# A two-helix minibinder against a Noviherbaspirillum host attachment protein

The starting design is a 68-residue minibinder with two helices. Its first helix lies mainly along an acidic strand of the target, a host attachment protein from Noviherbaspirillum, while its second crosses two target helices. All structures and binding outcomes here are computed predictions, not laboratory measurements.

Target sequence: MNATWIVSANASRARFFSQASAAAPLEEVNDMVNDGARLRMVESSESDKLGPTSGTKSMHNTGGAVPNKLYEPRQTPDEHAAELFARDIVAYLEESQRAGRFRELCLVVSPQFLGMLRKLLPQQLSALVKLELNKDYTMSGAEELRGYLQAAQALK

Starting binder: SERLRAYLAEAEEYLRLYRRRYRERMRRLRADGGGAAARAARRINRKFYRRQLRRLRRYIRELRRRLQ

Computed backbone of the complex, before any changes:
Amino acid sequence: MNATWIVSANASRARFFSQASAAAPLEEVNDMVNDGARLRMVESSESDKLGPTSGTKSMHNTGGAVPNKLYEPRQTPDEHAAELFARDIVAYLEESQRAGRFRELCLVVSPQFLGMLRKLLPQQLSALVKLELNKDYTMSGAEELRGYLQAAQALK
Amino acid sequence: SERLRAYLAEAEEYLRLYRRRYRERMRRLRADGGGAAARAARRINRKFYRRQLRRLRRYIRELRRRLQ
């Protein structure tokens, strides 16, 4: 009920931990992986090399300006996949917060992904963030991560 | 090709582990009892597990299709 959740993430994976009190161990309650970047790479490569019938598609054979070259903002496949992944993380946090699963939130997120996640966090979640570490600790075990959190909190 | 086979093997291994972790987490949540908070936690975890599982299975199907 008064649990603190810790989100440990980078653009490829996210791990979610619950800590019942400041002295309690961390318990991993969920994890996610971002397979979207790889799926998009596979789909992009395959669309250019579909079987003989796809080589006659009228869009390609018309030759003019390529639709994907219009002057619209475009994300790289990695950036788009990272945004979709961040949206999944935020959606999970929103539903879990509404269900009363945590009262406080700690973010432990890699430098290249933290900005994306913060941009997408709604105010009600942002207001619960008591600690942000701009670090990629996704490979650390729960005890090691707990130590990093304790050290960071001692410095405030 | 060799890269696609490696991606497929990795994805299949992750799928196996992801399902095992999910079942273990759901078992723990059921052991916590039938209170409203425990039911909500199970409901939420099931929703997001199904979303992730669907995406991962689609990815695996696509890799297999390309390796035919």
């Amino acid at each position: 009920m008064n649990a603190t959740w810790i989100v440990s993430a980078n653009a490829s994976r996210a791990r979610f931990f619950s800590q019942a009190s400041a002295a309690a161990p961390l318990e991993e309650v969920n994890d996610m992986v971002n397979d979207g970047a790889r799926l998009r790479m596979v789909e992009s490569s395959e669309s250019d090399k579909l079987g003989p019938t796809s080589g006659t598609k009228s869009m390609h054979n018309t030759g003019g300006a390529v639709p994907n070259k219009l002057y619209e903002p475009r994300q790289t496949p990695d950036e788009h996949a990272a945004e979709l992944f961040a949206r999944d993380i935020v959606a999970y946090l929103e539903e879990s917060q509404r269900a009363g699963r945590f009262r406080e939130l700690c973010l432990v997120v890699s430098p290249q992904f933290l900005g994306m996640l913060r941009k997408l966090l709604p105010q009600q979640l942002s207001a619960l963030v008591k600690l942000e570490l701009n670090k990629d600790y996704t490979m650390s075990g729960a005890e090691e991560l707990r130590g990093y959190l304790q050290a960071a909190q001692a410095l405030k | 090709s060799e890269r696609l086979r490696a991606y497929l093997a990795e994805a299949e291994e992750y799928l196996r582990l992801y399902r095992r972790r999910y079942r273990e987490r759901m078992r723990r949540l059921r052991a916590d009892g039938g209170g409203a908070a425990a039911r909500a936690a199970r409901r939420i975890n099931r929703k997001f597990y199904r979303r992730q599982l669907r995406r991962l299975r689609r990815y695996i199907r696509e890799l297999r299709r390309r390796l035919q």

Each round makes a few swaps in the working design, the best binder so far, and is judged against it.

## Along the target helix bearing Arg38 and Val42

Does a variant with Tyr14Ile and Arg66His at least equal the working design? Yes, it is predicted to match it, and the starting design stays. Ile14 still touches target Val33 but cannot make tyrosine's hydrogen bond to Asp31. His66 trades a hydrogen bond to the backbone of target Val42 for one to Glu46, so losses and gains may cancel.

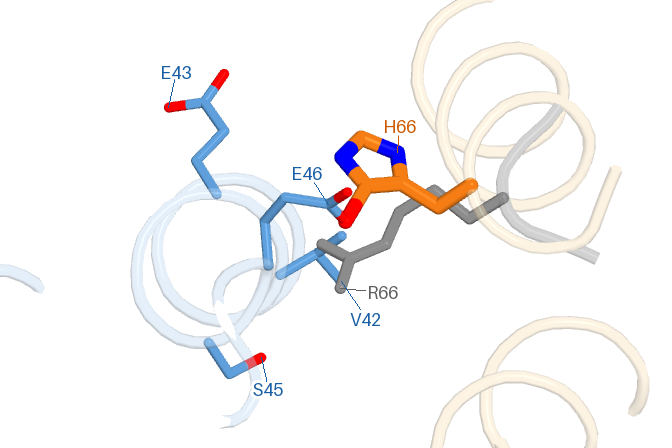
Arg66His beside target Val42, Glu43 and Glu46, with the old side chain gray, the new one orange and target residues blue. These views use one predicted model apiece and draw its polar contacts as dashes; only those that persist from model to model count as bonds in the text.

True or false: Glu10Gln, Ala40Leu and Tyr59Asp change binding very little? False; predicted binding deteriorates sharply, and the model cannot place the binder reliably. Glu10 had paired with target Arg38, Ala40 had grazed Ala99, and Tyr59 had rested on Arg38 and Leu39. Putting a charged aspartate against the greasy target Leu39 is one plausible cause.

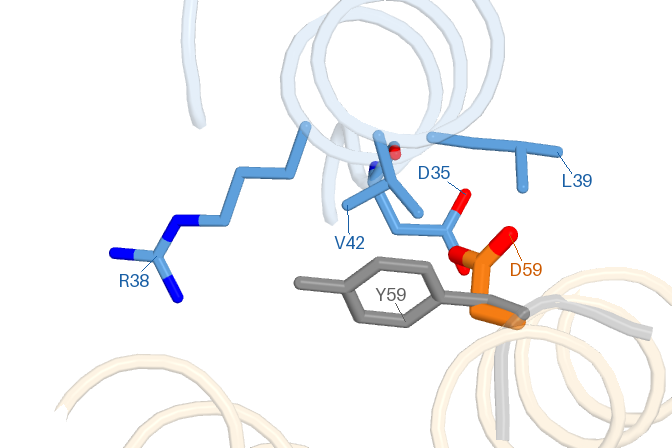
Tyr59Asp near target Asp35, Arg38 and Leu39, with the variant laid onto the earlier pose.

Are Leu4Ala, Phe48Trp and Tyr59Leu likely to make the binder stickier? Yes, it is predicted to be stickier, and all three enter the working design. Trp48 keeps phenylalanine's contacts with target Met32, Ala91 and Tyr92, reaches Asp88, and hydrogen-bonds to Glu95, which phenylalanine's ring cannot do. Leu59 adds target Asp35 to its neighbours Arg38 and Leu39.

Ala4 lets go of target Val42, while binder Arg3 and Tyr7 settle against target Ser45 and Met41. With so much shifting together, no single swap can take the credit.

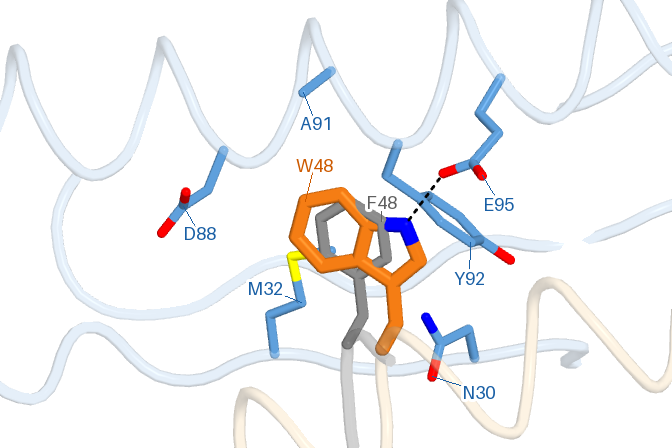
Phe48Trp among target Met32, Asp88, Ala91, Tyr92 and Glu95.

## The target strand and the region around Asp88

Would Arg25Asn, Ala40Asp and Leu63Tyr impair recognition of the target? Yes, recognition is predicted to suffer. Arg25 forms salt bridges with target Glu28 and Asp31, whereas the short, neutral Asn25 reaches only Val29. Asp40 remains marginal, and Tyr63 adds a hydrogen bond to the backbone of target Arg38. The lost charge pairs are the likeliest cost.

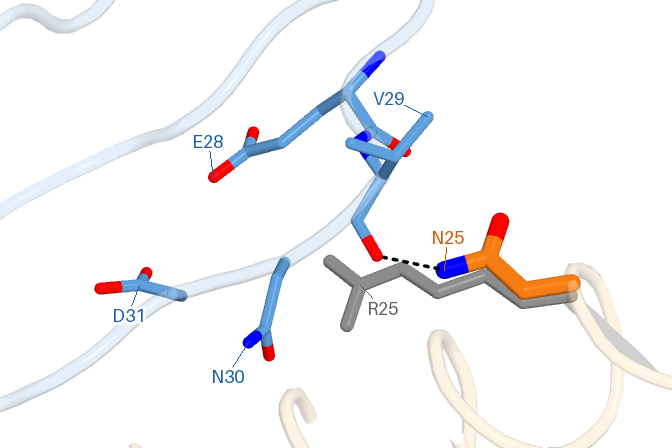
Arg25Asn beside target Glu28, Val29, Asn30 and Asp31.

Would Trp48Phe and Arg55Gln compromise the binder's hold? Yes, the modelled hold weakens. Phe48 gives up the hydrogen bond to target Glu95 and the contact with Asp88. Gln55 loses arginine's salt bridge to that same aspartate and only brushes the surface. Both swaps withdraw from target Asp88, and either could contribute.

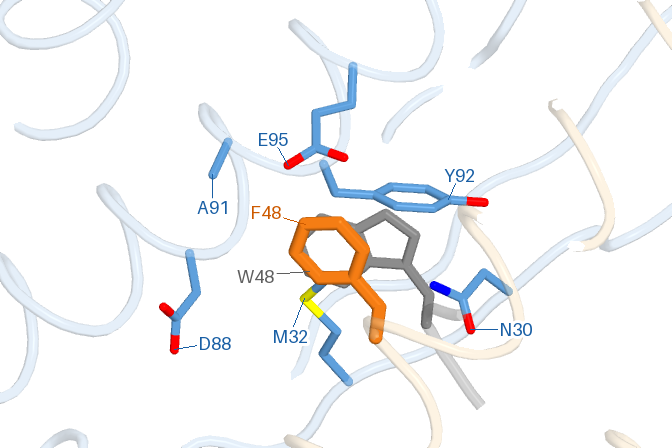
Trp48Phe among target Met32, Asp88, Tyr92 and Glu95.

Is it fair to claim that Leu17Gly and Asn45His make a better binder? Yes, the variant is predicted to bind better, and both swaps are carried forward. Position 17 has no steady target contact before or after. His45 loses asparagine's hydrogen bond to target Arg101 and merely skims Val29 and Asn30. Binder Arg25 gains a hydrogen bond to the backbone of target Glu28, but the contacts do not really explain the improvement.

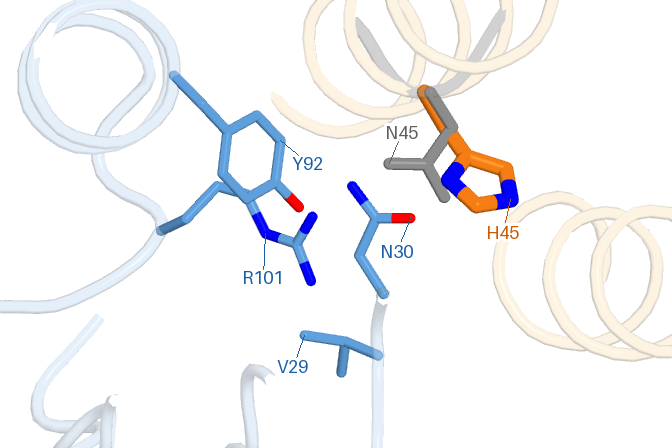
Asn45His near target Val29, Asn30 and Arg101.

Can a variant with Leu29Tyr and Arg55Ile keep up with the working design? No, it falls short in the prediction. Tyr29 turns a faint contact with target Arg101 into a hydrogen bond. Ile55 still leans on target Asp35 but has no charge to offer Asp88. As with glutamine at this position, losing that salt bridge accompanies a setback, which suggests it matters.

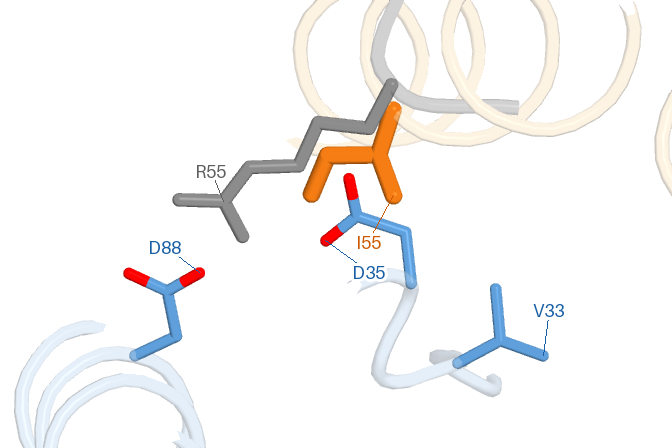
Arg55Ile near target Val33, Asp35 and Asp88.

Is it true that Arg25Ile, His45Thr and Arg66Gln leave binding much as it is? No, predicted binding deteriorates. Ile25 lies against target Glu28 and Val29 without arginine's salt bridges or backbone hydrogen bond. Gln66 drops the bridges that Arg66 now makes to target Glu43 and Glu46, and Thr45 is as peripheral as histidine was. Removing two positive charges from an acidic surface probably hurts.

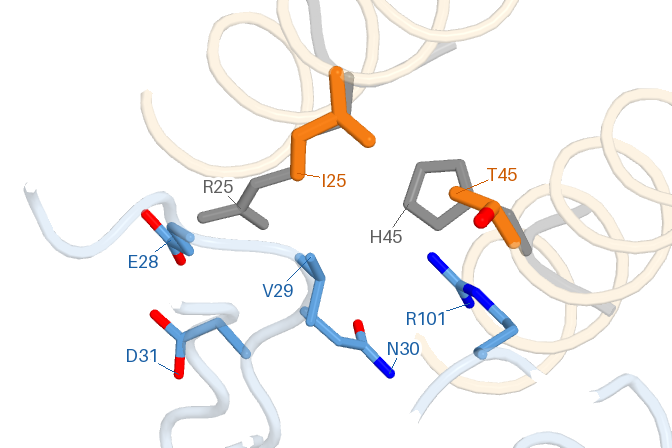
Arg25Ile and His45Thr with target Glu28, Val29, Asp31 and Arg101.

## The ends of the binder's helices and their neighbours

Should Ala37Lys and Arg66Leu make the binder stickier? No, predicted binding is essentially unchanged, and neither is kept. Lys37 reaches past alanine's faint contact with target Ala99 to hydrogen-bond with the backbone of Gly100. Leu66 forfeits the bridges to target Glu43 and Glu46. Either the new bond compensates, or those bridges near the binder's end contribute little.

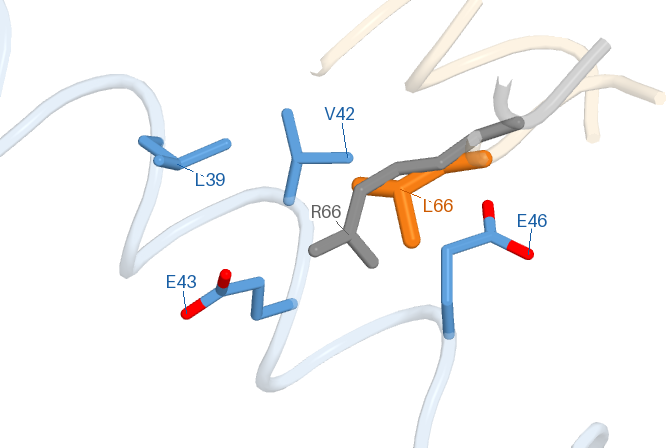
Arg66Leu beside target Leu39, Val42, Glu43 and Glu46.

Would recognition suffer from Ala4Leu, Leu59Tyr and Arg66Leu? No, it is expected to stay steady, and the working design stands. Leu4 only grazes target Lys49, Tyr59 covers Arg38 and Leu39 but not Asp35, and Leu66 rests on Glu46 without a charge pair. The bridges from position 66 look dispensable, and the original residues at 4 and 59 seem tolerable here.

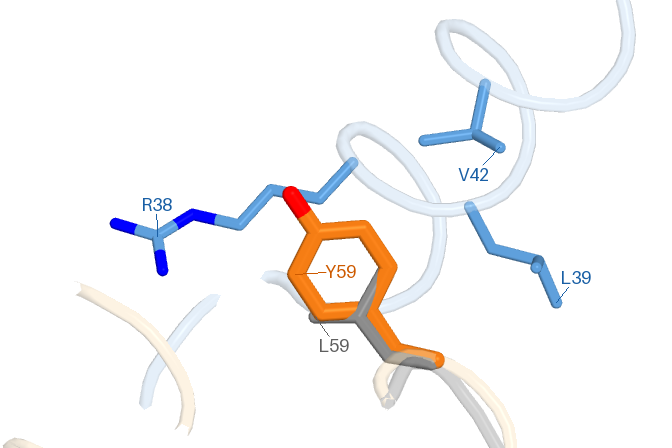
Leu59Tyr by target Arg38, Leu39 and Val42, with the old binder laid onto the new pose.

Are Ser1Val and Arg51Asn likely to loosen the hold? Yes, a looser hold is predicted. Val1 just brushes target Lys49, where serine had no steady contact. Asn51 loses arginine's salt bridge to target Asp88 and finds no other partner. That loss is the more visible explanation, though the valine cannot be excluded.

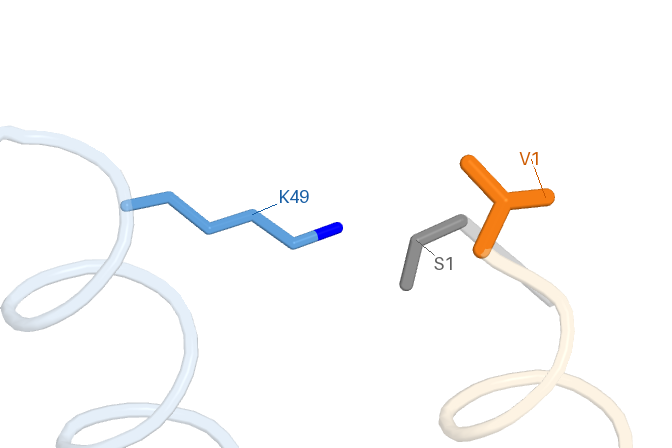
Ser1Val near target Lys49.

Would you agree that Arg51Lys, Leu63Met and Arg66Lys give a better binder? No, the prediction is about equal, so none is adopted. Lys51 preserves the bridge to target Asp88, and Lys66 keeps one of arginine's two, to Glu43. Met63 spreads from target Val42 onto Arg38 and Leu39. Each swap retains the charge or greasiness of its position, which may be why little changes.

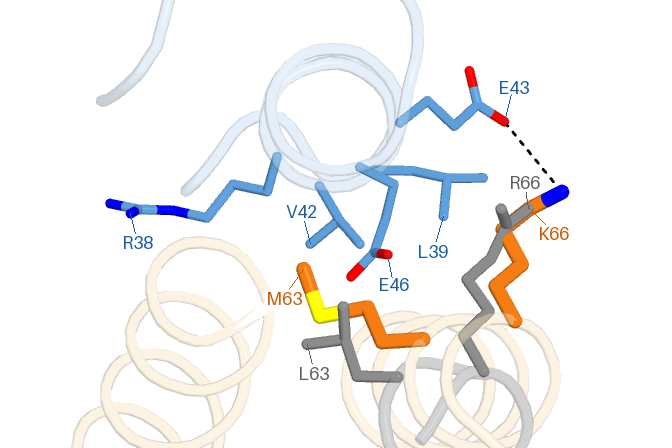
Arg66Lys and Leu63Met against target Arg38, Leu39, Val42, Glu43 and Glu46.

## Charged and aromatic sites across the interface

Is a variant with Ser1Val, Arg28Gln and Arg58Glu at least as good as the working design? No, it is predicted to fall short. Gln28 loses the salt bridge to target Glu27, and binder Arg25 loses its backbone hydrogen bond to target Glu28. Positions 1 and 58 make no steady contact in either form. A less positive binder may suit this acidic site poorly, although Ser1Val has now appeared in two setbacks.

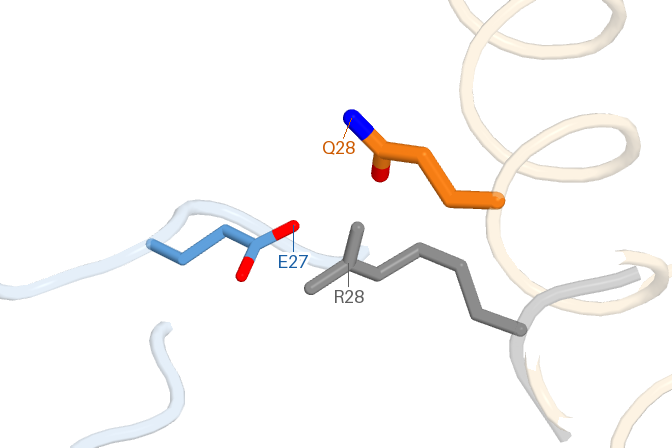
Arg28Gln beside target Glu27.

True or false: Glu10Gln, Arg51His and Arg58Tyr barely alter binding? True, according to the model, and the working design stays. Gln10 and His51 replace salt bridges with hydrogen bonds to the same target partners, Arg38 and Asp88. Position 58 remains out of contact. A polar link seems sufficient at both sites, which shifts suspicion for the earlier collapse from Glu10Gln toward Tyr59Asp or Ala40Leu.

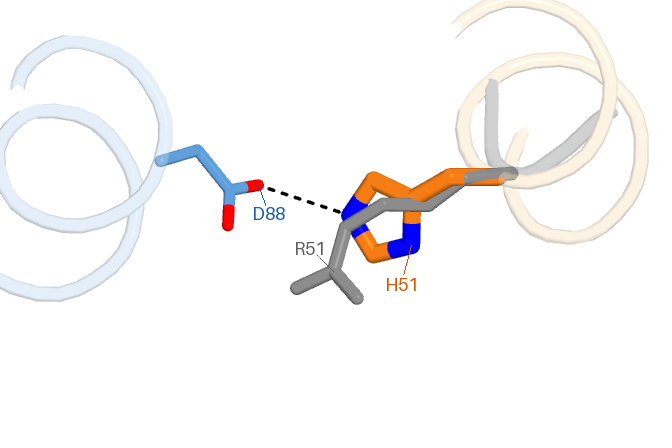
Arg51His beside target Asp88.

Do His45Gln, Trp48Phe and Leu59Tyr promise a stickier binder? No, binding is expected to stay about the same, and they are set aside. Gln45 gains a hydrogen bond to the backbone of target Val29, and Tyr59 keeps leucine's neighbours. Phe48 loses target Met32, Asp88 and the hydrogen bond to Glu95, yet still sits against Ala91, Tyr92 and Glu95. Since phenylalanine can serve here, Arg55Gln looks more responsible for their earlier joint setback.

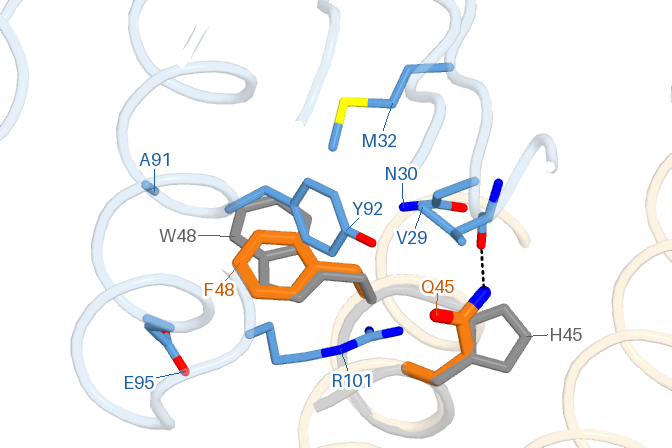
Trp48Phe and His45Gln with target Val29, Met32, Ala91, Tyr92 and Glu95.

Is it true that Arg25Ser, Arg51Glu and Arg66Met would impair recognition? Yes, the model predicts impairment. Ser25 is too short to retain arginine's network and only skims target Val29. Glu51 loses contact with target Asp88, whose charge would repel it. Met66 replaces its salt bridges with nonpolar contact. Because leucine is tolerated at 66, positions 25 and 51 are the stronger suspects.

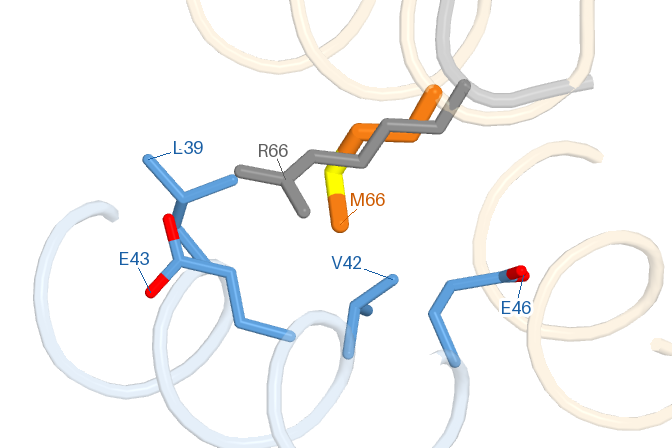
Arg66Met beside target Val42, Glu43 and Glu46.

Might Tyr7Trp, Tyr14Lys and Arg25Lys compromise the hold? Yes, the predicted hold is far weaker. Trp7 adds target Arg38 to its contacts with Met41 and Val42. Lys14 abandons target Asp31 and Val33, pairing with Asp35 but approaching the like-charged Arg38. Lys25 retains only the bridge to target Asp31. Binder Tyr18 and Leu63 also lose their contacts, so repulsion and a thinner network along the strand may combine to unsettle the fit.

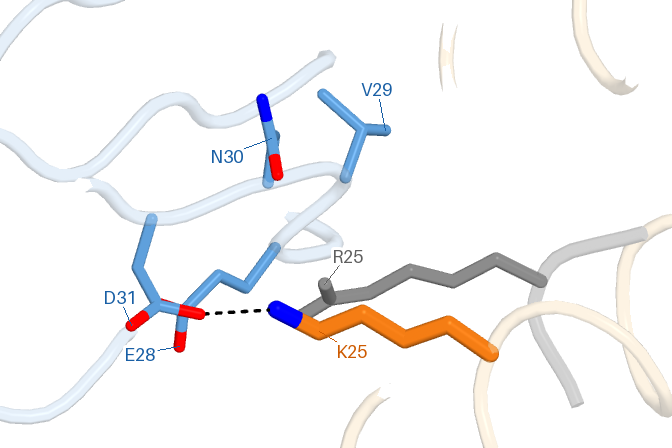
Arg25Lys beside target Glu28, Val29, Asn30 and Asp31.

Could one claim that Ile44Arg, Glu62Trp and Arg66Tyr improve the binder? No, it is predicted to bind far worse, and in a different pose. Arg44 loses isoleucine's contacts with target Tyr92 and Glu95. Trp62 leaves target Leu39 for the region from Gln75 to His80, and Tyr66 leaves the glutamates for Leu50 and Pro77. A charge at the nonpolar position 44 may disrupt the original fit, or the new rings may favor another surface.

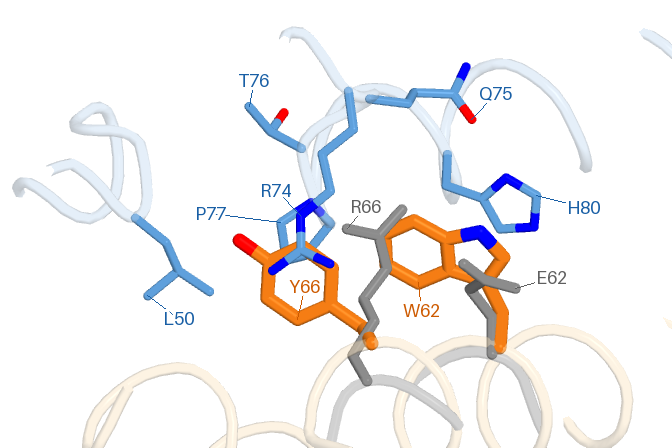
Arg66Tyr and Glu62Trp near target Leu50, Gln75, Pro77 and His80, with the old binder laid onto the new pose.

Does a variant with Glu10Phe, Arg25Asp and Gln52Glu measure up to the working design? No, it falls far short in the prediction, with no dependable placement on the target. In the earlier pose, Asp25 would face target Glu28 and Asp31, turning attraction into repulsion. Phe10 could not keep the salt bridge to target Arg38, and Glu52 would put a charge against Met32. Any of these could contribute.

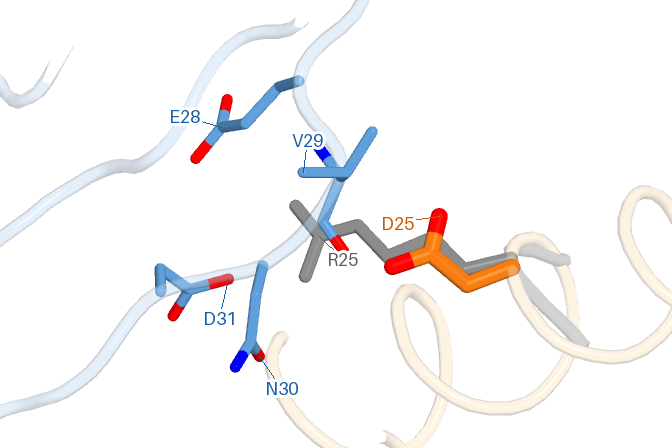
Arg25Asp near target Glu28 and Asp31, with the variant laid onto the earlier pose.

## What this target wants

The best design carries Leu4Ala, Leu17Gly, Asn45His, Phe48Trp and Tyr59Leu. It is predicted to bind far better than the start, with a confidently modelled interface.

Final binder: SERARAYLAEAEEYLRGYRRRYRERMRRLRADGGGAAARAARRIHRKWYRRQLRRLRRLIRELRRRLQ

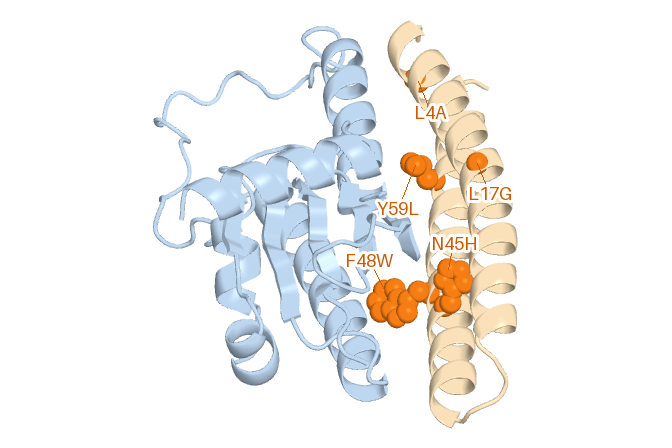
The whole final complex, with the target pale blue, the binder pale orange and side chains that differ from the start as orange spheres.

The predictions favor long, positive side chains facing the target's acids, though swaps always come in groups, so individual roles are inferred. Binder Arg25 spans target Glu28 and Asp31, and every variant replacing it fares worse, even with lysine. Arg55 appears to need its bridge to target Asp88, while position 51 can engage that aspartate with arginine, lysine or histidine. Binder Arg21 and Arg28 add bridges to target Asp31 and Glu27, and Lys47 pairs with Glu95.

Between these charges, the models favor nonpolar contact: tryptophan or phenylalanine at 48 and isoleucine at 44 against target Tyr92, leucine or tyrosine at 59 against Leu39, and leucine or methionine at 63 against Val42. Position 10 suits glutamate or glutamine opposite target Arg38, while position 66 accepts several chemistries.

The predictions argue against acids at 25, 51 or 59, against lysine at 14 near target Arg38, and against combining a charge at 44 with bulky rings at 62 and 66.